# An antibody Fv against an ApeI dehydratase-like domain

The target is an ApeI dehydratase-like domain-containing protein from Rhodanobacteraceae.

Target sequence: MNTRHADPLILHEQRDDDGCTLQLQVPVDLACFAGHFPQAPVLPGVAQVAWALRLAASRLGTSPHCREMETLKFQHLLRPGDRVTLTLRHDHTNGKLHFAYREAGTAYSSGRLVLEPHA

Starting Fv, numbered sequentially along each chain: VH: QVQLQQSGPRLVRPSQTLSLTCAISGDSISSSSNWHSWIRQSPSRGLEWLGRTFSSGSGENYYAVSVKSRITVNPDTSRNQFTLQLNSVTPEDTALYYCARPDTEVPFAVYFAYWGQGTLVTVSS VL: QSALTQPASVSGSPGQSITISCTGTSSVIGTYDLVSWYQQHPDKAPKVLLYDVSKRPSGVSSRFSGSKSGNTASLTISGLQAEDQADYHCSSLARGNQWVFGGGTKLTVL

Computed backbone of the complex, before any changes:
Amino acid sequence: MNTRHADPLILHEQRDDDGCTLQLQVPVDLACFAGHFPQAPVLPGVAQVAWALRLAASRLGTSPHCREMETLKFQHLLRPGDRVTLTLRHDHTNGKLHFAYREAGTAYSSGRLVLEPHA
Amino acid sequence: QVQLQQSGPRLVRPSQTLSLTCAISGDSISSSSNWHSWIRQSPSRGLEWLGRTFSSGSGENYYAVSVKSRITVNPDTSRNQFTLQLNSVTPEDTALYYCARPDTEVPFAVYFAYWGQGTLVTVSS
Amino acid sequence: QSALTQPASVSGSPGQSITISCTGTSSVIGTYDLVSWYQQHPDKAPKVLLYDVSKRPSGVSSRFSGSKSGNTASLTISGLQAEDQADYHCSSLARGNQWVFGGGTKLTVL
């Protein structure tokens, strides 16, 4: 399935050896907002993890599949139209993807994804 | 001053591949974390964005849905240029083709600051 | 079909102010401040006038200004001059990382 239609808006992107930093705008019309929550839509944690895996796969060559999630924190809600910076870092030694969603001093979410080996 | 210079054929036959090149002077294609795009213009459709590529040649390209199955945009960092390939062209692909990029000195710029001179490509037998 | 709607033409006299509209949906214009405007003279490439709704790049005259209300962005040209006769295009980044352009507006200076 091609998930690029459900991608966040990518306003800016910077790469380095083991990671990337993406400046995103949360789309207002994602299907998940109807189920999370019609009067006060929020971006679900599962969507945040899905974006981290997919965007890292295409940029860092990491597996798009994780078998375990460690140290997940969801401290502040992301809403339709929010701008947020996603940082992605590949820990090659331990086969893990570190992600964090932050903006203007606010930490929205972060975690460590234990990746499946490449098929 | 950043300048974009286009090259490529002006006549392409139906079913063939349209290939265009955009050479950049006054800046390096690899020094920016921003995107490089192709845009075309025709009387029936006006300006139409076709696709973009990430400056380093790695990562992920985004293409307009209307041409997604037929288009490739690639950087060539060794030649400081990027290319368009559009496969299986028809007369409806006749247009004035532009390459374009954002201003790399403006943070978060998502607008087309620099444009090539344009290449009128005719698709006919 | 463009996701951004512009009037096909507008006209004005030297010295007047004119406004060109660009209307989309909340998912293209209403929530995002990502509208840009381009001026295009005959046989020339487009030239950016405004980005992020109202910001002017260096070297663009302050006679060009922009605003947004609801789902409509507006380009205003004050002190209209003969050289302002051109086509004007709006653009925005939309879902799926798709840039969209309006159909364009031909400005005639009478």
């Amino acid at each position: 399935m091609n998930t690029r239609h459900a991608d966040p808006l990518i306003l800016h992107e910077q790469r380095d050896d083991d990671g990337c930093t993406l400046q995103l705008q949360v789309p207002v019309d994602l299907a998940c907002f109807a189920g999370h929550f019609p009067q006060a839509p929020v971006l679900p944690g599962v969507a945040q993890v899905a974006w981290a895996l997919r965007l890292a796969a295409s940029r860092l060559g990491t597996s798009p599949h994780c078998r375990e999630m460690e140290t997940l924190k969801f401290q502040h809600l992301l809403r339709p139209g929010d701008r947020v910076t996603l940082t992605l870092r590949h820990d090659h030694t331990n086969g893990k993807l570190h992600f964090a969603y932050r903006e203007a001093g606010t930490a929205y979410s972060s975690g460590r994804l234990v990746l499946e080996p490449h098929a | 001053q950043v300048q974009l210079q286009q090259s490529g054929p002006r006549l392409v036959r139906p079913s063939q591949t349209l290939s265009l090149t955009c050479a950049i002077s006054g800046d390096s294609i690899s020094s920016s974390s921003n995107w490089h795009s192709w845009i075309r213009q025709s009387p029936s459709r006006g300006l139409e964005w076709l696709g973009r590529t990430f400056s380093s040649g790695s990562g992920e390209n985004y293409y307009a849905v209307s041409v997604k199955s037929r288009i490739t945009v690639n950087p060539d960092t060794s030649r400081n240029q990027f290319t368009l390939q559009l496969n299986s062209v028809t007369p409806e692909d006749t247009a004035l083709y532009y390459c374009a990029r954002p201003d790399t000195e403006v943070p978060f710029a998502v607008y087309f600051a620099y444009w090539g001179q344009g290449t009128l490509v005719t698709v006919s037998s | 079909q463009s996701a951004l709607t512009q009037p096909a033409s507008v006209s004005g006299s030297p010295g007047q102010s004119i406004t060109i509209s660009c209307t989309g949906t909340s998912s293209v214009i209403g929530t995002y401040d990502l509208v840009s405007w381009y001026q295009q003279h005959p046989d020339k490439a487009p030239k950016v006038l405004l980005y992020d709704v109202s910001k002017r790049p260096s070297g663009v005259s302050s006679r060009f200004s922009g605003s947004k209300s609801g789902n409509t962005a507006s380009l205003t040209i004050s002190g209209l001059q003969a050289e302002d006769q051109a086509d004007y295009h709006c653009s925005s980044l939309a879902r799926g990382n798709q840039w969209v352009f309006g159909g364009g507006t031909k400005l005639t200076v009478l």

All structures and binding effects here are computed, not measured.

## The heavy-chain loops and their light-chain neighbours

Step 1. Heavy-chain F108 rests against target Q23, and heavy-chain V110 against target L11. Does F108→E/V110→T leave binding unchanged?

Result: Yes, predicted binding is about the same, and the start remains the running best. Threonine keeps the L11 contact. Glutamate finds no steady partner, so the ring seems dispensable in this design.

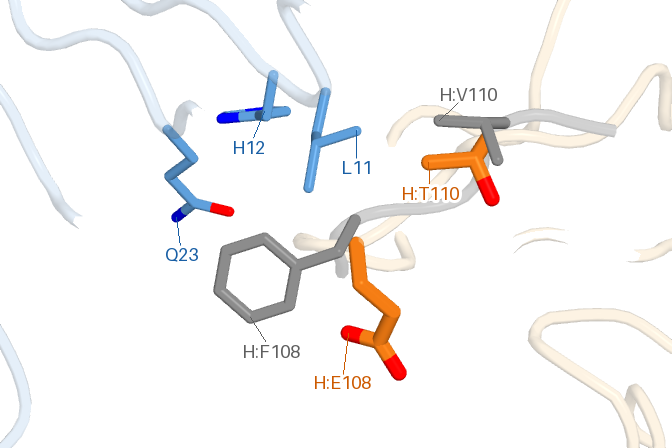
Heavy-chain F108→E/V110→T, with old side chains gray, new ones orange, and target L11, H12 and Q23 blue. The close-ups each come from a single predicted structure, whose polar contacts are dashed; the text counts only contacts that most of the models share.

Step 2. Heavy-chain E60 forms salt bridges with target R54 and R59, heavy-chain S58 grazes target R15, and light-chain L34 meets target L11. What verdict describes heavy-chain S58→Q/E60→Q with light-chain L34→V?

Result: Decline, as modelled. Neutral Q60 touches R59 but loses both bridges, and the shorter valine hardly reaches L11. Either loss could be responsible.

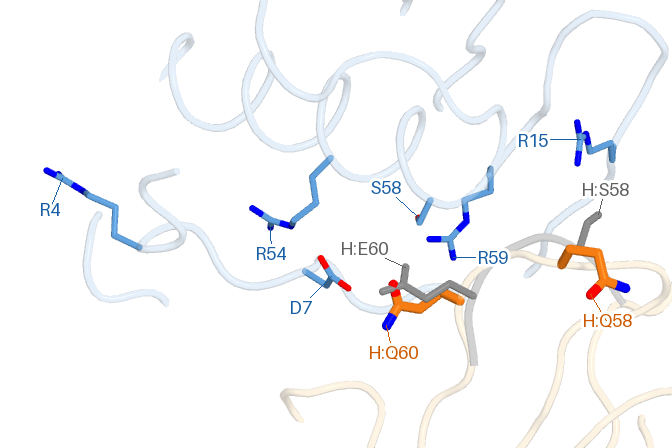
Heavy-chain S58→Q/E60→Q near target R15, R54 and R59.

Step 3. Light-chain A94 brushes target L9, while light-chain G96 has no steady partner. Is A94→V/G96→L likely to make the binder stickier?

Result: No, it is predicted to be about as sticky, and is not kept. The added hydrophobic bulk finds nothing new to lean on.

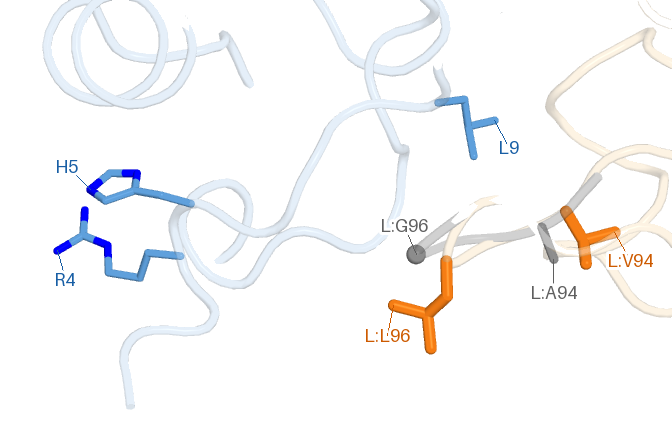
Light-chain A94→V/G96→L near target R4, H5 and L9.

Step 4. Heavy-chain S33 hydrogen-bonds to the backbone of target E13, and heavy-chain E60 holds the two target arginines. How does S33→R/E60→D compare with the running best?

Result: It is predicted to match the running best, which stays. Aspartate preserves both bridges and hydrogen-bonds to target S58. R33 loses the E13 bond, perhaps offset by a new backbone bond between heavy-chain S32 and target R15.

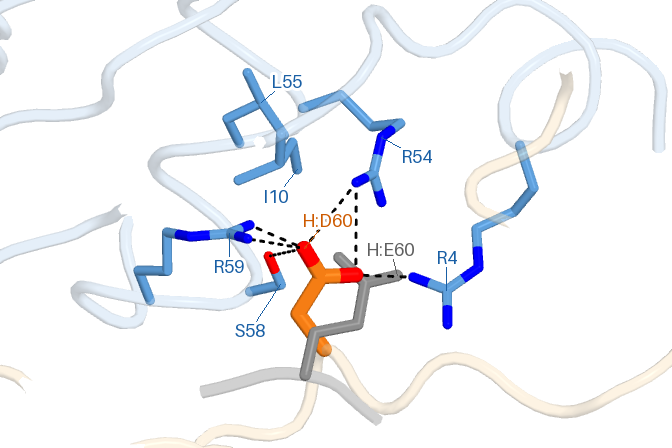
Heavy-chain E60→D beside target R54, S58 and R59.

Step 5. Heavy-chain S58 skims target R15, and heavy-chain E60 pairs with target R54 and R59. What happens when the binder carries S58→I/E60→R?

Result: Predicted binding deteriorates. Isoleucine makes only glancing contacts, and both bridges vanish. A positive charge facing two arginines is the likely problem.

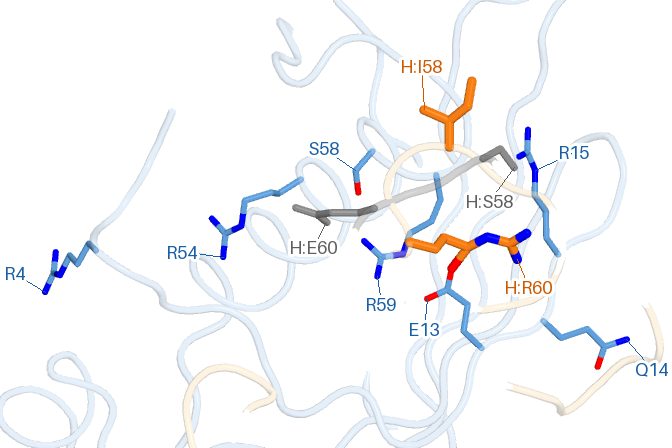
Heavy-chain S58→I/E60→R near target R15, R54 and R59.

Step 6. Heavy-chain R52 just reaches target I10, and heavy-chain F54 lies against target E13. If R52→V/F54→N were made, would binding suffer?

Result: Yes, severely, in the prediction. Both smaller residues lose most of their contact, the binder shifts, and heavy-chain E60 loses its bridge to target R54. One or both original residues may help seat the Fv.

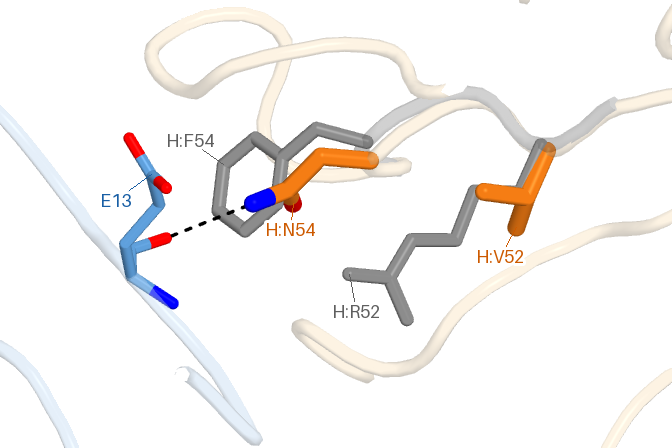
Heavy-chain R52→V/F54→N near target E13, with the old binder laid onto the new pose.

Step 7. Neither heavy-chain W35 nor V106 touches the target steadily. Does W35→Y/V106→D leave binding unchanged?

Result: No, predicted binding goes up, and this becomes the running best. Tyrosine grazes target L11, aspartate has no steady partner, and heavy-chain P107 now meets target Q23. These small changes do not clearly explain the gain.

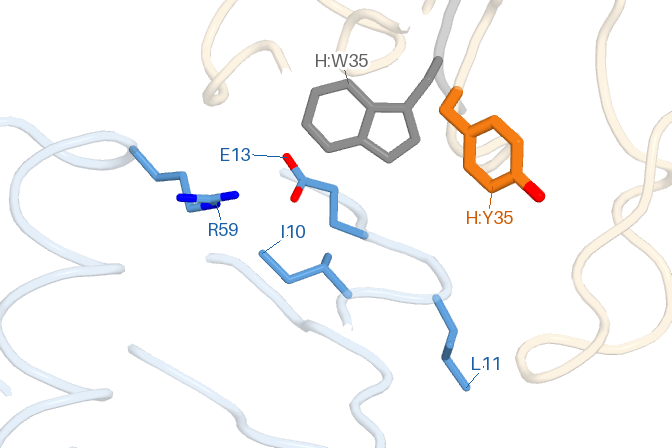
Heavy-chain W35→Y near target I10, L11 and E13.

## The light-chain loops and the target strand around I10

Step 8. Light-chain T31 touches target V28. Light-chain Y32 lies across target L9, Q25, P27 and V28, hydrogen-bonding to the V28 backbone. What verdict describes T31→L/Y32→N?

Result: Neutral, by prediction, so the running best stands. Leucine keeps the V28 contact, while asparagine only brushes Q25. The contacts do not explain why losing the ring costs so little.

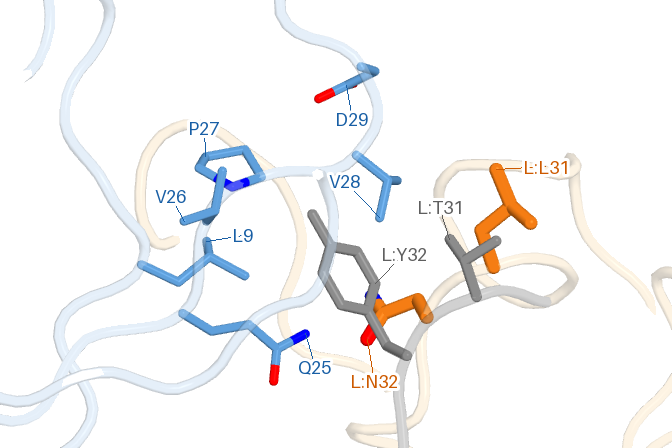
Light-chain T31→L/Y32→N beside target L9, Q25, P27 and V28.

Step 9. Light-chain D52 forms a salt bridge with target R83, and light-chain L93 skims target I10 and L11. Is D52→L/L93→Y likely to make the binder stickier?

Result: No, modelled binding stays about level, and neither replacement is kept. Tyrosine nestles against target L9 and L11 and hydrogen-bonds to the I10 backbone, but leucine forfeits the bridge. Gain and loss may cancel.

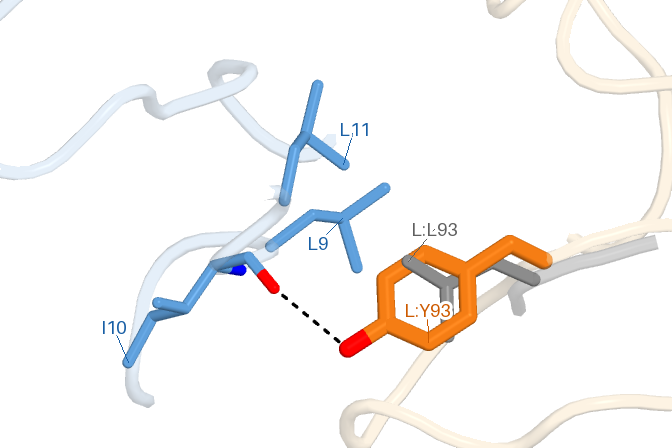
Light-chain L93→Y beside target L9, I10 and L11.

Step 10. Heavy-chain E60 and light-chain D52 both pair with target arginines, while light-chain S27 grazes target V28 and D29. How does heavy-chain E60→N with light-chain S27→H/D52→W compare with the running best?

Result: It is predicted to underperform. Asparagine hydrogen-bonds to target E13 and histidine meets D29, but these probably cannot repay the lost bridges to target R54, R59 and R83.

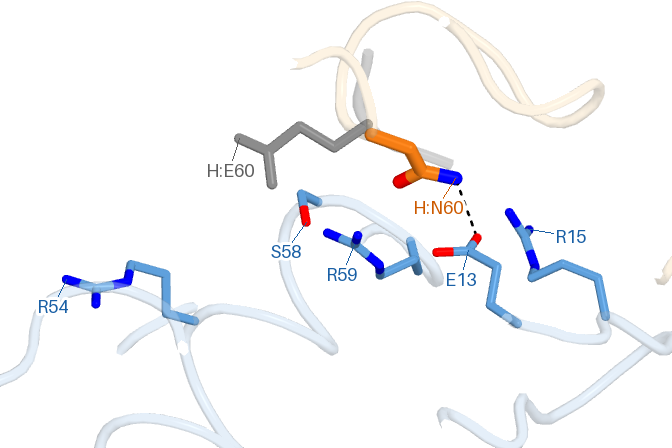
Heavy-chain E60→N near target E13, R54 and R59.

Step 11. In the running best, heavy-chain R52 hydrogen-bonds to the backbone of target I10, and light-chain Y32 covers the patch around target P27. What happens with heavy-chain R52→H and light-chain Y32→K?

Result: Computed binding deteriorates. Histidine loses the backbone bond, lysine retains only target L9, and heavy-chain Y62 loses its bond to target D7. Since step 8 tolerated removing the tyrosine, suspicion falls on R52→H, though lysine's charge may contribute.

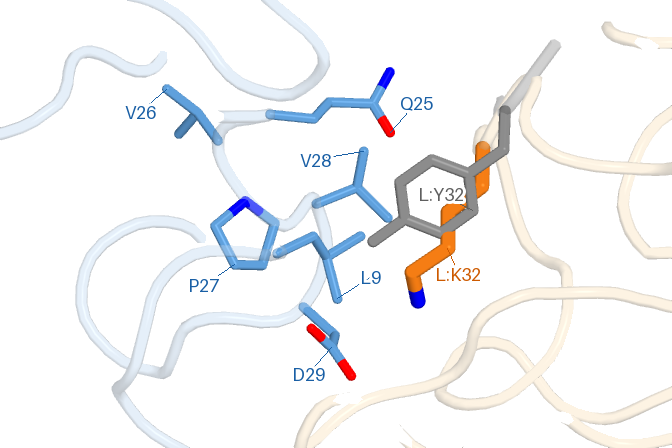
Light-chain Y32→K beside target L9, Q25, P27 and V28.

## The CDR3 loops and their surroundings

Step 12. Heavy-chain N34 hydrogen-bonds to the backbone of target E13, and heavy-chain F108 now sits among target L11, Q23, R83, V84 and E103. If N34→S/F108→N were made, would binding suffer?

Result: Yes, it is expected to suffer. Serine loses the bond, and asparagine only skims Q23 and R83. The ring may matter more than in step 1, when it touched much less, but its effect is not isolated.

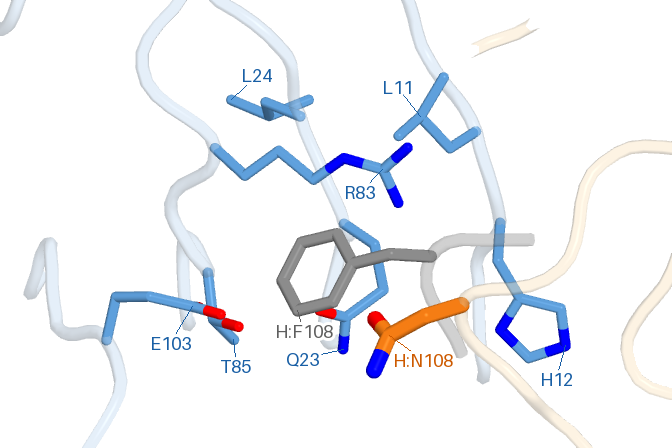
Heavy-chain F108→N among target L11, Q23, R83 and E103.

Step 13. The target's backbone forms hydrogen bonds at E13 with heavy-chain N34, at I10 with heavy-chain R52, and at P8 and I10 with light-chain N97. Does heavy-chain N34→F/R52→F with light-chain N97→L leave binding unchanged?

Result: No, predicted binding falls sharply. The complex is too uncertain for new contacts to be read. These hydrophobic side chains cannot supply hydrogen bonds, which plausibly undoes the grip on that strand.

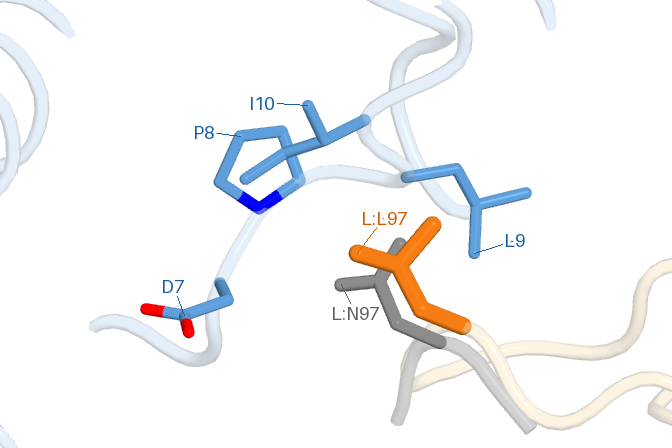
Light-chain N97→L near target P8, L9 and I10, with the variant laid onto the earlier design's pose.

Step 14. Heavy-chain E60 bridges target R54 and R59, and heavy-chain F108 fills the patch around target L11 and Q23. What verdict describes E60→V/F108→Q?

Result: Decline, as computed. Valine touches R59 without pairing with its charge, and glutamine scarcely reaches target Q23 and R83. Lost charge pairing and lost packing may both contribute.

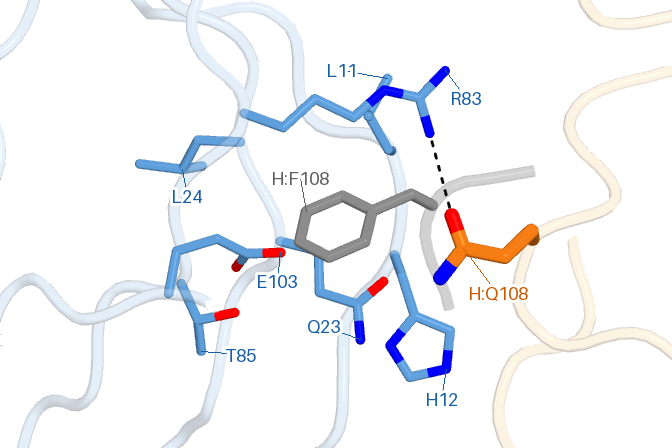
Heavy-chain F108→Q among target L11, Q23, R83 and E103.

Step 15. Heavy-chain P107 rests on target Q23, and light-chain R95 forms a salt bridge with target D29. Is heavy-chain P107→K with light-chain R95→S likely to make the binder stickier?

Result: Yes, it is predicted to be stickier and becomes the running best. Lysine keeps Q23 and adds a bridge to target E103, while serine hydrogen-bonds to D29. Light-chain Y32 gains backbone hydrogen bonds with target Q25 and R83. Either the new charge pair or a better-seated light chain could explain the gain.

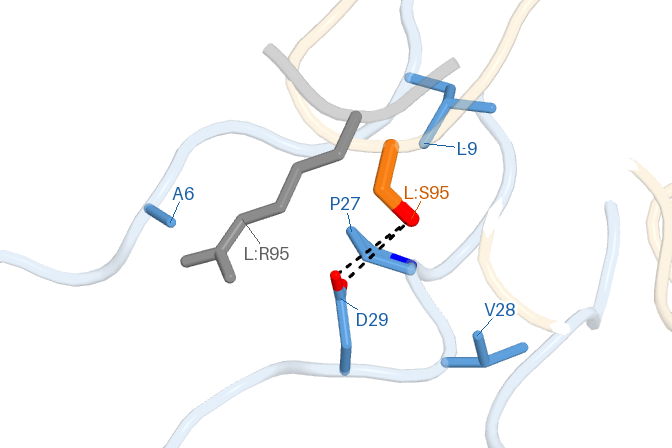
Light-chain R95→S near target L9, V28 and D29.

## CDR-H2 and the CDR1 loops

Step 16. Heavy-chain S33 grazes target H12, heavy-chain S56 grazes target E13 and R15, and heavy-chain E60 bonds with target R54, S58 and R59. How does S33→Q/S56→D/E60→D compare with the running best?

Result: It is predicted to outperform the running best and takes its place. Q33 hydrogen-bonds to the R15 backbone, D56 pairs with R15's charge, and D60 keeps both bridges. Heavy-chain Y35 and G59 gain hydrogen bonds to target E13 and S58, respectively. Because E60→D also appeared in the neutral step 4, the fuller hold on R15 is a plausible cause.

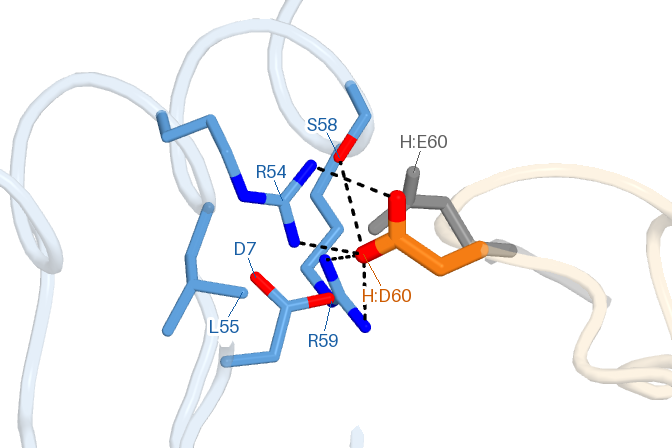
Heavy-chain E60→D beside target D7, R54, S58 and R59.

Step 17. Heavy-chain G59 bonds backbone to backbone with target S58, while light-chain T31 and Y32 cover the patch around target P27 and V28. What happens with heavy-chain G59→D and light-chain T31→M/Y32→N?

Result: Predicted binding deteriorates. Methionine keeps V28 and asparagine hydrogen-bonds to target Q25, but the S58 backbone bond disappears and heavy-chain D60 loses target R54. As step 8 tolerated Y32→N, losing glycine's flexibility is a reasonable suspect.

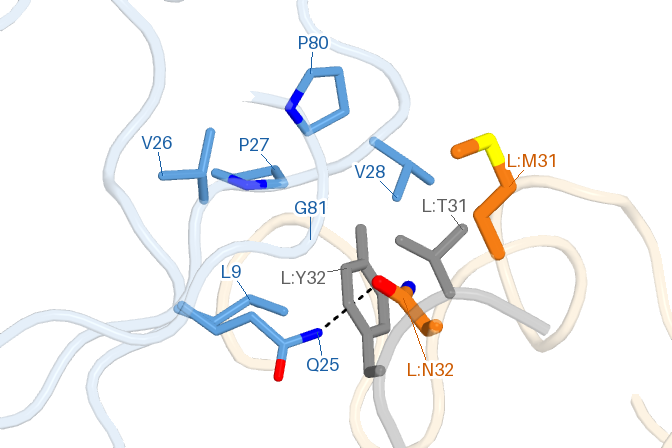
Light-chain T31→M/Y32→N beside target Q25, P27 and V28.

## The whole interface

The best design comes from step 16 and carries heavy-chain S33→Q/W35→Y/S56→D/E60→D/V106→D/P107→K with light-chain R95→S. It is predicted to bind far better than the start, with a confidently modelled interface.

Final sequence: VH: QVQLQQSGPRLVRPSQTLSLTCAISGDSISSSQNYHSWIRQSPSRGLEWLGRTFSDGSGDNYYAVSVKSRITVNPDTSRNQFTLQLNSVTPEDTALYYCARPDTEDKFAVYFAYWGQGTLVTVSS VL: QSALTQPASVSGSPGQSITISCTGTSSVIGTYDLVSWYQQHPDKAPKVLLYDVSKRPSGVSSRFSGSKSGNTASLTISGLQAEDQADYHCSSLASGNQWVFGGGTKLTVL

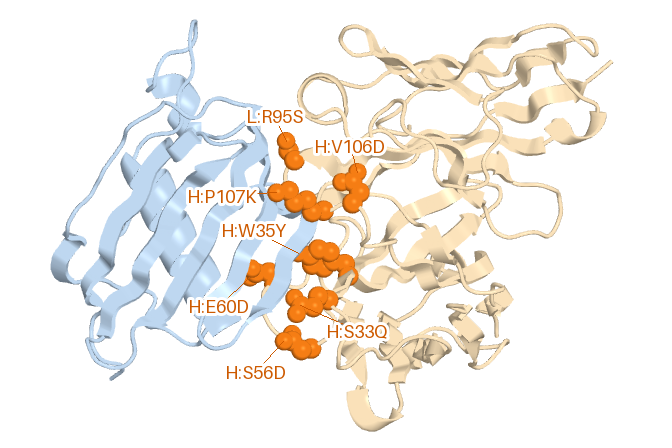
The final complex, with the target pale blue, the binder pale orange and side chains that differ from the start as orange spheres.

What does this target want? The predictions favor acids facing its arginines: glutamate or aspartate at heavy-chain 60 for target R54 and R59, and aspartate at heavy-chain 56 for target R15. They favor side chains that hydrogen-bond to its exposed backbone, as heavy-chain Q33 and R52 and light-chain N97 do. They also favor aromatic packing at heavy-chain 54 and 108, and glycine at heavy-chain 59. Lysine at heavy-chain 107 with serine at light-chain 95 is welcome, although the lysine's salt bridge is absent from the final model.

They disfavor neutralizing or reversing the charge at heavy-chain 60 and exchanging backbone-binding residues for hydrophobic ones, while bulk without a partner earns nothing. Every replacement was tested alongside others, so each single-position preference remains an inference.